# Mutating a minibinder against a bacterial toxin

The target is a bacterial toxin, or one domain of it: MSEKSLIFTDYLKYRAQLRGFDLDLIEKIIRYSPERYIDSESYRFVVIGDHANKLVMIPYEETENTITPVTIHATTRQQIKFRLTTGRLSHE

The starting minibinder: MSEREAERVARRVARELARNRRDRAGRARVLDELGAILARQRMPARSWRAYRSFRMALLSPDGGDASEEEAYDFILHGIFGVPRRQ

Every structure and binding effect here is computed, not measured.

## p.Ala28Arg/p.Asp62Tyr

Q: Binder Ala28 has no steady target contact, while loop residue Asp62 touches target His73 and salt-bridges Arg83. What do arginine and tyrosine, respectively, do?

A: Predicted binding is unchanged, so the starting design remains the incumbent. Arg28 finds no partner. Tyr62 lies against target Met57, His73 and Arg83 and hydrogen-bonds to Thr75 and Arg83, perhaps offsetting the lost salt bridge.

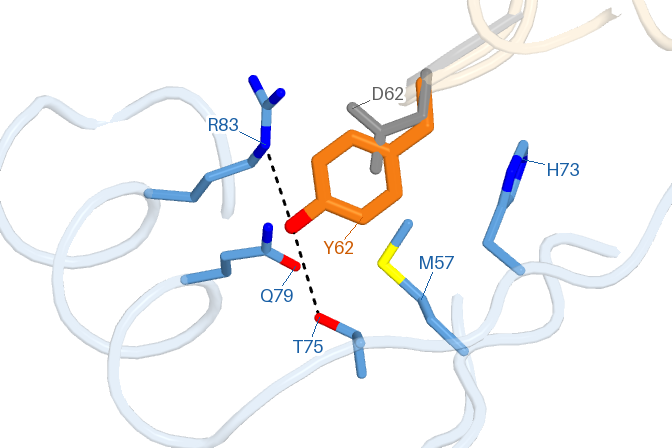
The p.Asp62Tyr site (old side chain gray, new orange) with target Met57, His73, Thr75 and Arg83 in blue. Each close-up shows one of several predicted models, with close polar atoms joined by dashes; the discussion ignores those that don't recur across predictions.

## p.Leu58Ile

Q: Leu58, in binder helix 3, rests on target Tyr11. How does its isomer isoleucine fare?

A: It ranks worse. Ile58 loses Tyr11, and binder Pro61 loses its backbone hydrogen bond to target His73. Branching nearer the backbone may fit poorly here.

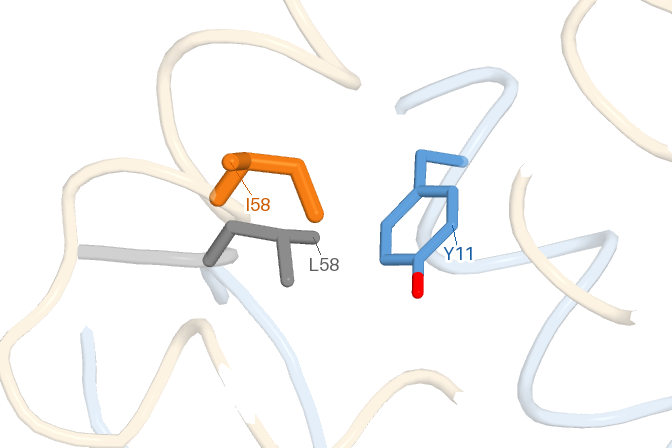
The p.Leu58Ile site beside target Tyr11.

## p.Ser53Asp/p.Asp65Glu

Q: Binder Ser53 touches target Thr9 and hydrogen-bonds to Tyr11's backbone, while loop residue Asp65 engages target Arg15 and His73. What if they become aspartate and glutamate?

A: Computed binding goes down sharply. Asp53 loses the hydrogen bond, and Glu65 only grazes the target. A carboxylate cannot donate a hydrogen bond as serine can, though either mutation could be responsible.

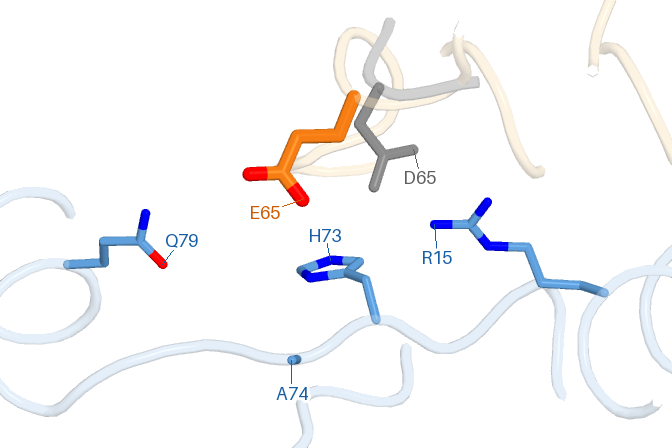
The p.Asp65Glu site with target Arg15, His73, Ala74 and Gln79.

## p.Ser53Leu/p.Ser60Tyr

Q: Binder Ser53 sits by target Thr9 and Tyr11, and Ser60 against target Pro59. What happens with leucine and tyrosine?

A: The variant ranks far worse and cannot be placed reliably on the target. One or both sites may lack room for a large side chain.

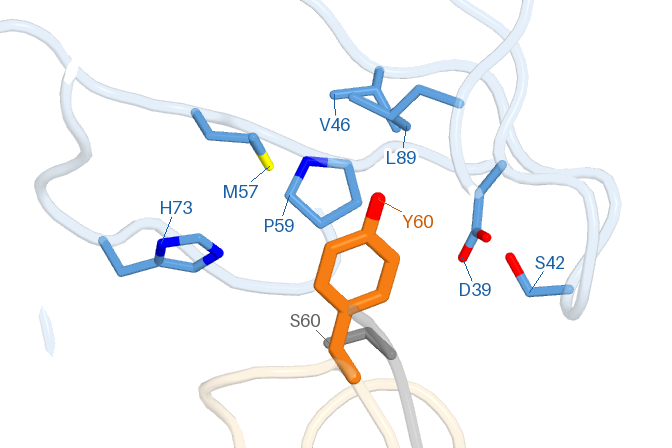
The p.Ser60Tyr site with target Val46, Met57, Pro59 and His73.

## p.Met56Ala/p.Ala66Phe

Q: Binder Met56 touches target Val70 and makes a backbone hydrogen bond to Arg44, while Ala66 brushes target Tyr11 and Arg15. What do alanine at 56 and phenylalanine at 66 change?

A: Predicted binding is improved, making this the incumbent. Ala56 keeps Val70, and Phe66 makes only glancing contact. Binder Asp65 gains a salt bridge to target Arg19 and backbone hydrogen bonds to Arg15 and Arg19, suggesting that the loop settles differently. Neither mutation can be credited alone.

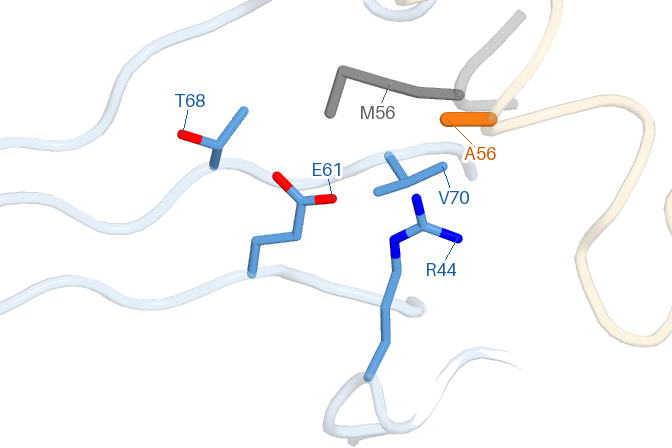
The p.Met56Ala site with target Arg44 and Val70.

## p.Pro61Glu/p.Phe74Arg

Q: Binder Pro61 meets target Asp39 and Arg88, and Phe74 in helix 4 covers target Asp10, Tyr11 and Tyr14. How do glutamate and arginine compare?

A: Predicted binding is greatly reduced, with no dependable binding arrangement. Losing proline's rigidity, the aromatic packing or both could explain it.

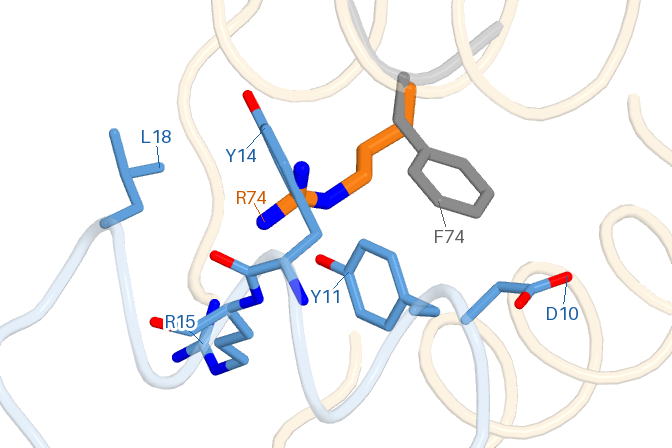
The p.Phe74Arg mutation, overlaid on the earlier pose, with target Asp10, Tyr11 and Tyr14.

## p.Arg46Gln/p.Arg49Lys

Q: Binder Arg46 skims target Asp10, and Arg49 salt-bridges it. What follows from glutamine and lysine?

A: The pair is predicted to be tolerated, and the incumbent stays. Lys49 hardly reaches Asp10, but Gln46 hydrogen-bonds to it, possibly compensating.

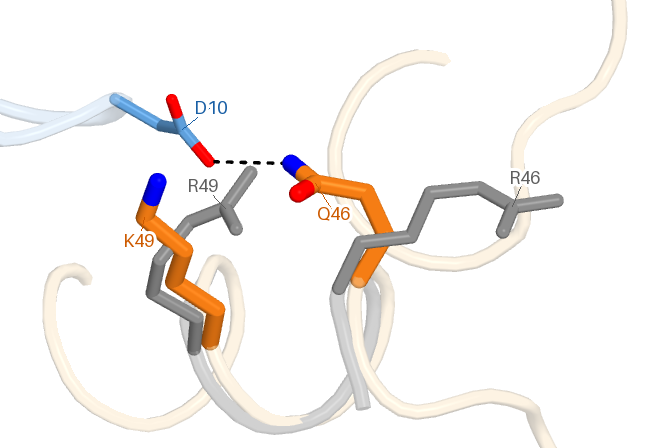
The p.Arg46Gln/p.Arg49Lys sites around target Asp10.

## p.Glu70Tyr

Q: Glu70, in binder helix 4, salt-bridges target Arg19, touches Leu18 and makes a backbone hydrogen bond to Tyr14. What does tyrosine do here?

A: It is predicted to bind much more weakly. Tyr70 rests against Tyr14 and Leu18 but loses both polar interactions. Packing apparently cannot replace the negative charge.

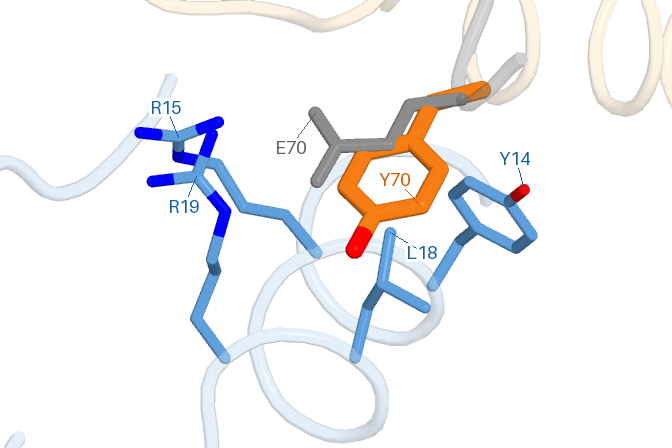
The p.Glu70Tyr site with target Tyr14, Arg15, Leu18 and Arg19.

## p.Asp62Asn/p.Gly78Thr

Q: Binder Asp62 now contacts target Met57, His73 and Arg83, while Gly78 in helix 4 has no steady partner. What about asparagine and threonine?

A: This design ranks better and becomes the incumbent. Asn62 gives up the Arg83 salt bridge but holds His73, Thr78 reaches target Asp10, and binder Leu59 gains a backbone hydrogen bond to target Arg88. The added contacts may outweigh the loss, though the mutations' shares are unknown.

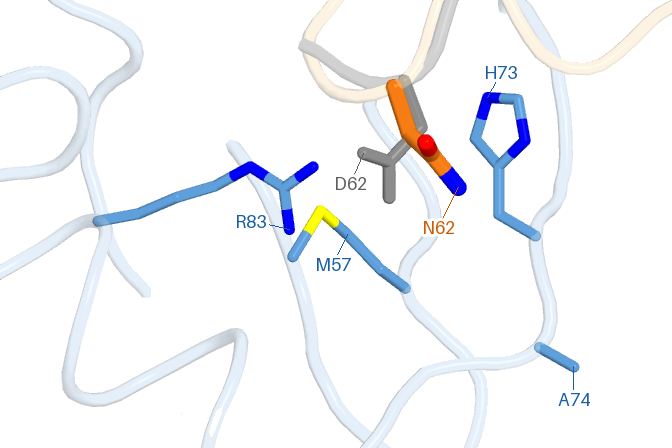
The p.Asp62Asn site with target Met57, His73 and Arg83.

## p.Asn62Asp/p.Asp65Leu

Q: Binder Asn62 holds target His73, and Asp65 salt-bridges target Arg15 and Arg19. What if 62 reverts to aspartate and 65 becomes leucine?

A: Computed binding goes down. Asp62 regains its bridge to target Arg83, but Leu65 cannot pair with either Arg15 or Arg19, plausibly the greater cost.

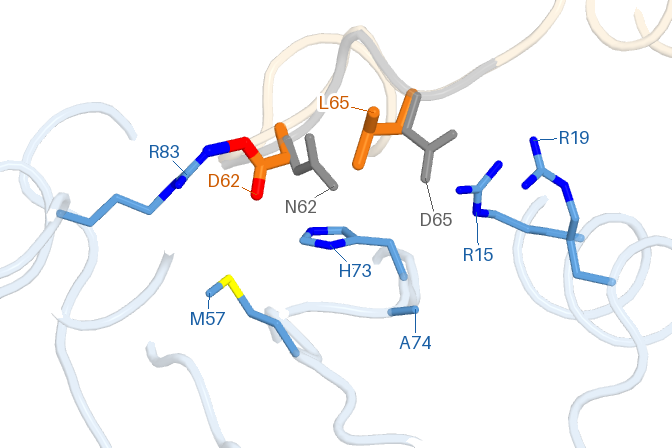
The p.Asn62Asp/p.Asp65Leu sites with target Arg15, Arg19, His73 and Arg83.

## p.Asp65Glu

Q: What happens when binder Asp65, paired with target Arg15 and Arg19, lengthens to glutamate on its own?

A: It ranks about the same, and the incumbent keeps aspartate. Glu65 preserves the salt bridges, so charge seems to matter more than length. That casts suspicion on p.Ser53Asp in the earlier pairing, although the background has since changed.

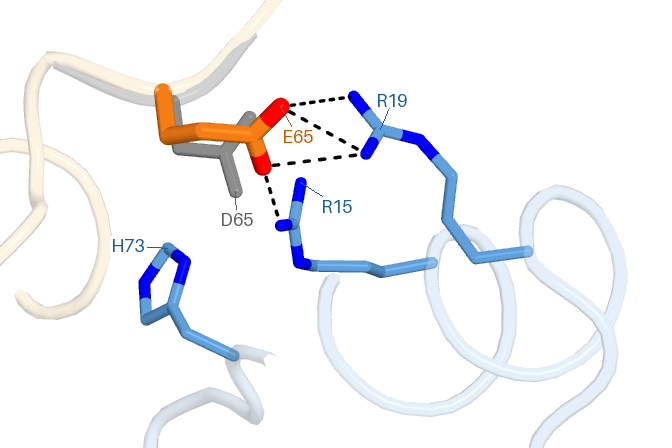
The p.Asp65Glu site with target Arg15, Arg19 and His73.

## p.Arg24Leu/p.Ala57Glu

Q: Binder Arg24 salt-bridges target Glu41, and Ala57 in helix 3 nestles against target Tyr11 and Thr71. How do leucine and glutamate fare?

A: Together they are predicted to be very damaging. Leu24 touches Glu41 without the bridge. Glu57 gains hydrogen bonds, plus salt bridges to target Arg15 and Arg19, yet binder Ser53 loses its bond to Tyr11's backbone. The larger residue at 57 may displace helix 3.

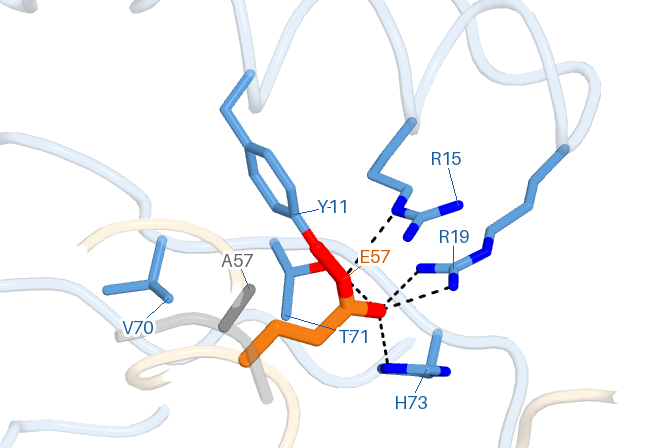
The p.Ala57Glu site with target Tyr11, Arg15, Arg19, Thr71 and His73.

## p.Ala50Tyr

Q: Ala50, in binder helix 3, lies against target Asp10. What does a tyrosine ring do there?

A: Predicted binding is reduced. Tyr50 hydrogen-bonds to Asp10, but binder Ser53 loses its bond to target Tyr11, and binder Leu58 and Thr78 lose their packing. The extra bulk probably shifts the helix.

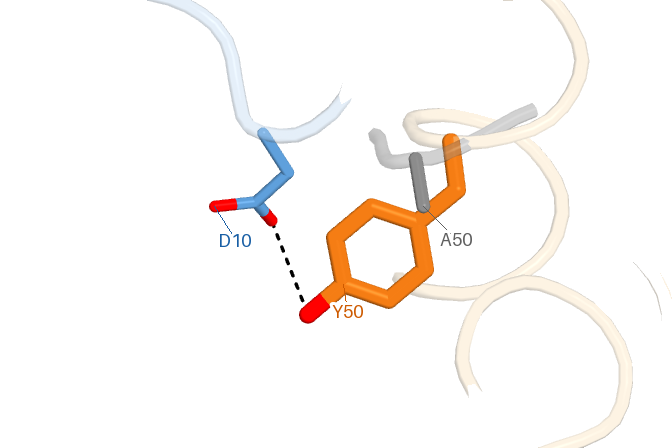
The p.Ala50Tyr site beside target Asp10.

## p.Ala57Ser/p.Asn62Asp

Q: Binder Ala57 touches target Tyr11 and Thr71, and Asn62 touches target His73. What comes of serine and aspartate?

A: The variant ranks worse. Ser57 adds a hydrogen bond to Thr71, and Asp62 engages target Thr75 and Arg83. These contacts do not explain the decline.

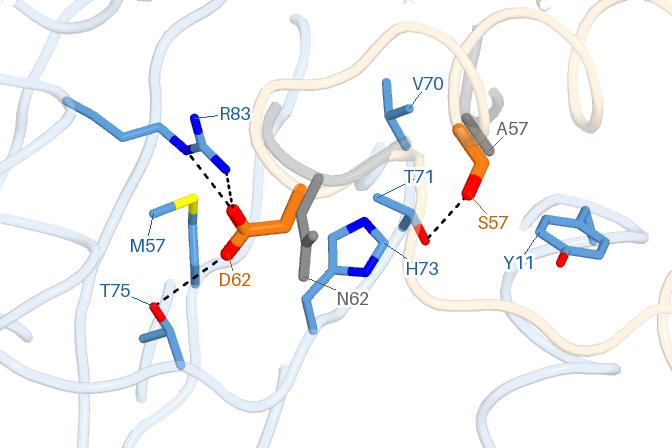
The p.Ala57Ser/p.Asn62Asp sites with target Tyr11, Thr71, His73, Thr75 and Arg83.

## p.Ala57Tyr/p.Asp65Trp

Q: Binder Ala57 faces target Tyr11 and Thr71, and Asp65 faces target Arg15 and Arg19. What if they become tyrosine and tryptophan?

A: Computed binding falls steeply, and the binder's placement becomes uncertain. Crowding at 57 and lost charge at 65 are both plausible causes.

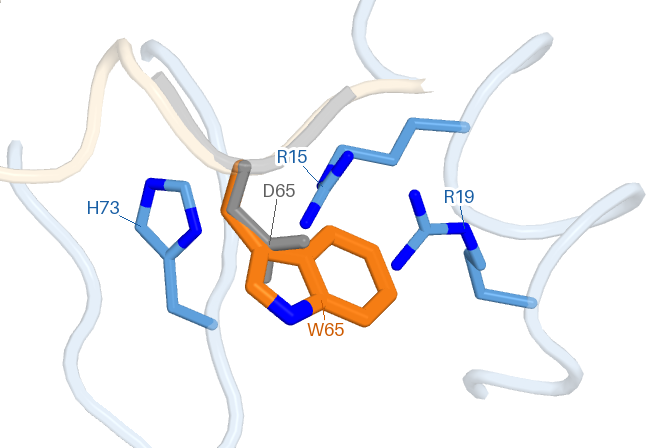
The p.Asp65Trp mutation, overlaid on the earlier pose, with target Arg15, Arg19 and His73.

## p.Glu70Lys

Q: Binder Glu70 contacts target Tyr14, Leu18 and Arg19. What does reversing its charge with lysine do?

A: The design is predicted to bind far more weakly, and no convincing complex emerges. Lysine probably repels Arg19, which, like the tyrosine result, points to a preference for an acid.

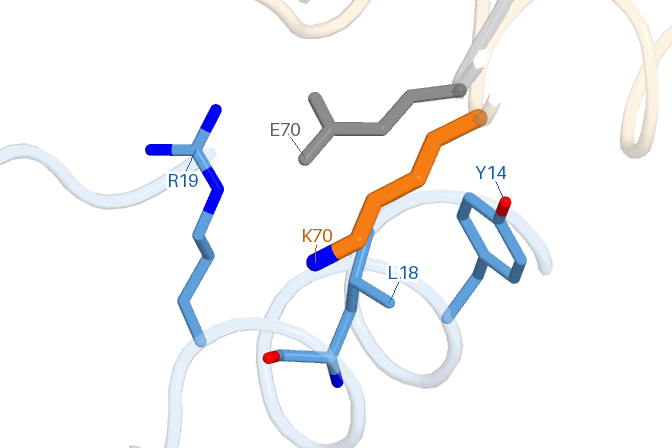
The p.Glu70Lys mutation, overlaid on the earlier pose, with target Tyr14, Leu18 and Arg19.

## p.Arg24Tyr

Q: Arg24, in binder helix 2, salt-bridges target Glu41 and lies near target Arg88. How does tyrosine compare?

A: It is predicted to bind more tightly and becomes the incumbent. Tyr24 leans on both Glu41 and Arg88. Removing repulsion between the arginines while offering a broad ring likely outweighs the lost salt bridge.

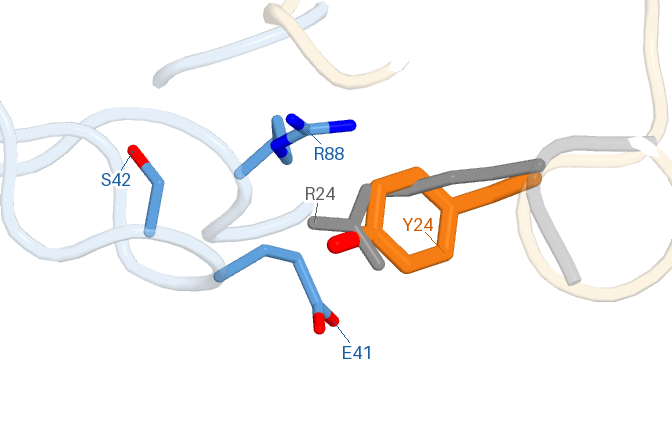
The p.Arg24Tyr site with target Glu41, Ser42 and Arg88.

## p.Phe54Trp

Q: Phe54, in binder helix 3, presses against target Tyr11. What changes with tryptophan?

A: Predicted binding is reduced. Trp54 still meets Tyr11, but binder Thr78 loses target Asp10. The larger ring may nudge helix 4.

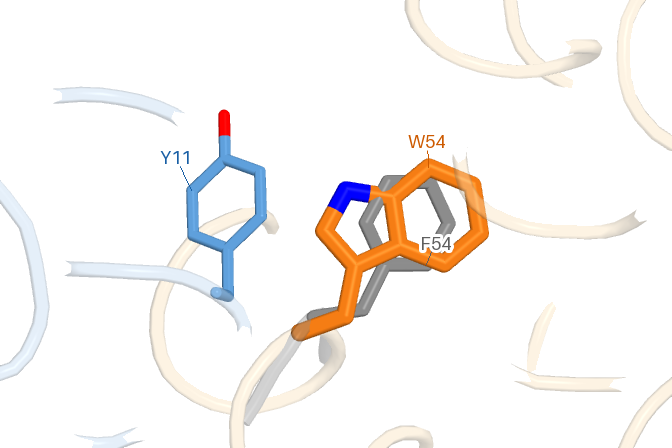
The p.Phe54Trp site beside target Tyr11.

## p.Arg24Tyr/p.Met56Ala/p.Asp62Asn/p.Ala66Phe/p.Gly78Thr

The best design carries these mutations, ranks far better than the start and has a confidently predicted interface.

Its sequence: MSEREAERVARRVARELARNRRDYAGRARVLDELGAILARQRMPARSWRAYRSFRAALLSPNGGDFSEEEAYDFILHTIFGVPRRQ

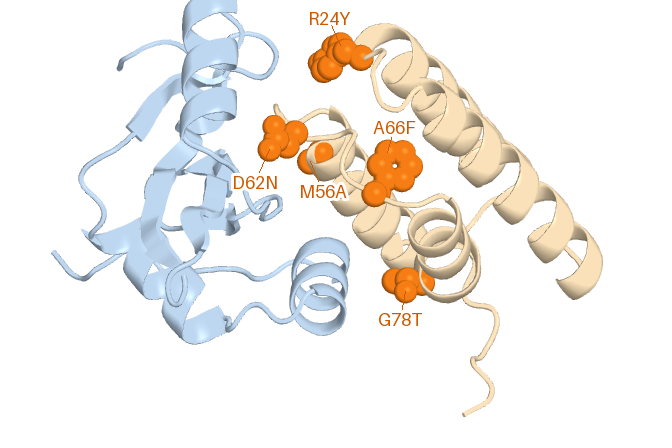
The final complex, with the target pale blue, the binder pale orange and side chains changed from the start as orange spheres.

## What this target wants from a binder

The predictions favor acids facing target Arg15 and Arg19: aspartate or glutamate at binder position 65, and glutamate at 70. At binder position 24, near target Glu41 and Arg88, they prefer tyrosine to arginine.

Along helix 3, they favor small residues at binder Ala50, Ser53 and Ala57, with Ser53 hydrogen-bonding to the backbone of target Tyr11. Binder Phe54 and Phe74 supply aromatic packing around that tyrosine, while the Ser60, Pro61 and Asn62 loop meets target Pro59, His73, Arg83 and Arg88. Binder Ala56 with Phe66, and Asn62 with Thr78, are supported only as pairs.

The predictions argue against added bulk at binder positions 50 and 54, isoleucine at 58 and losing the acid at 70. Paired mutations also caution against enlarging 53, 57 or 60, charging 61 or 74, and making 65 hydrophobic. New hydrogen bonds and salt bridges do not guarantee better predicted binding, especially when neighboring contacts are lost.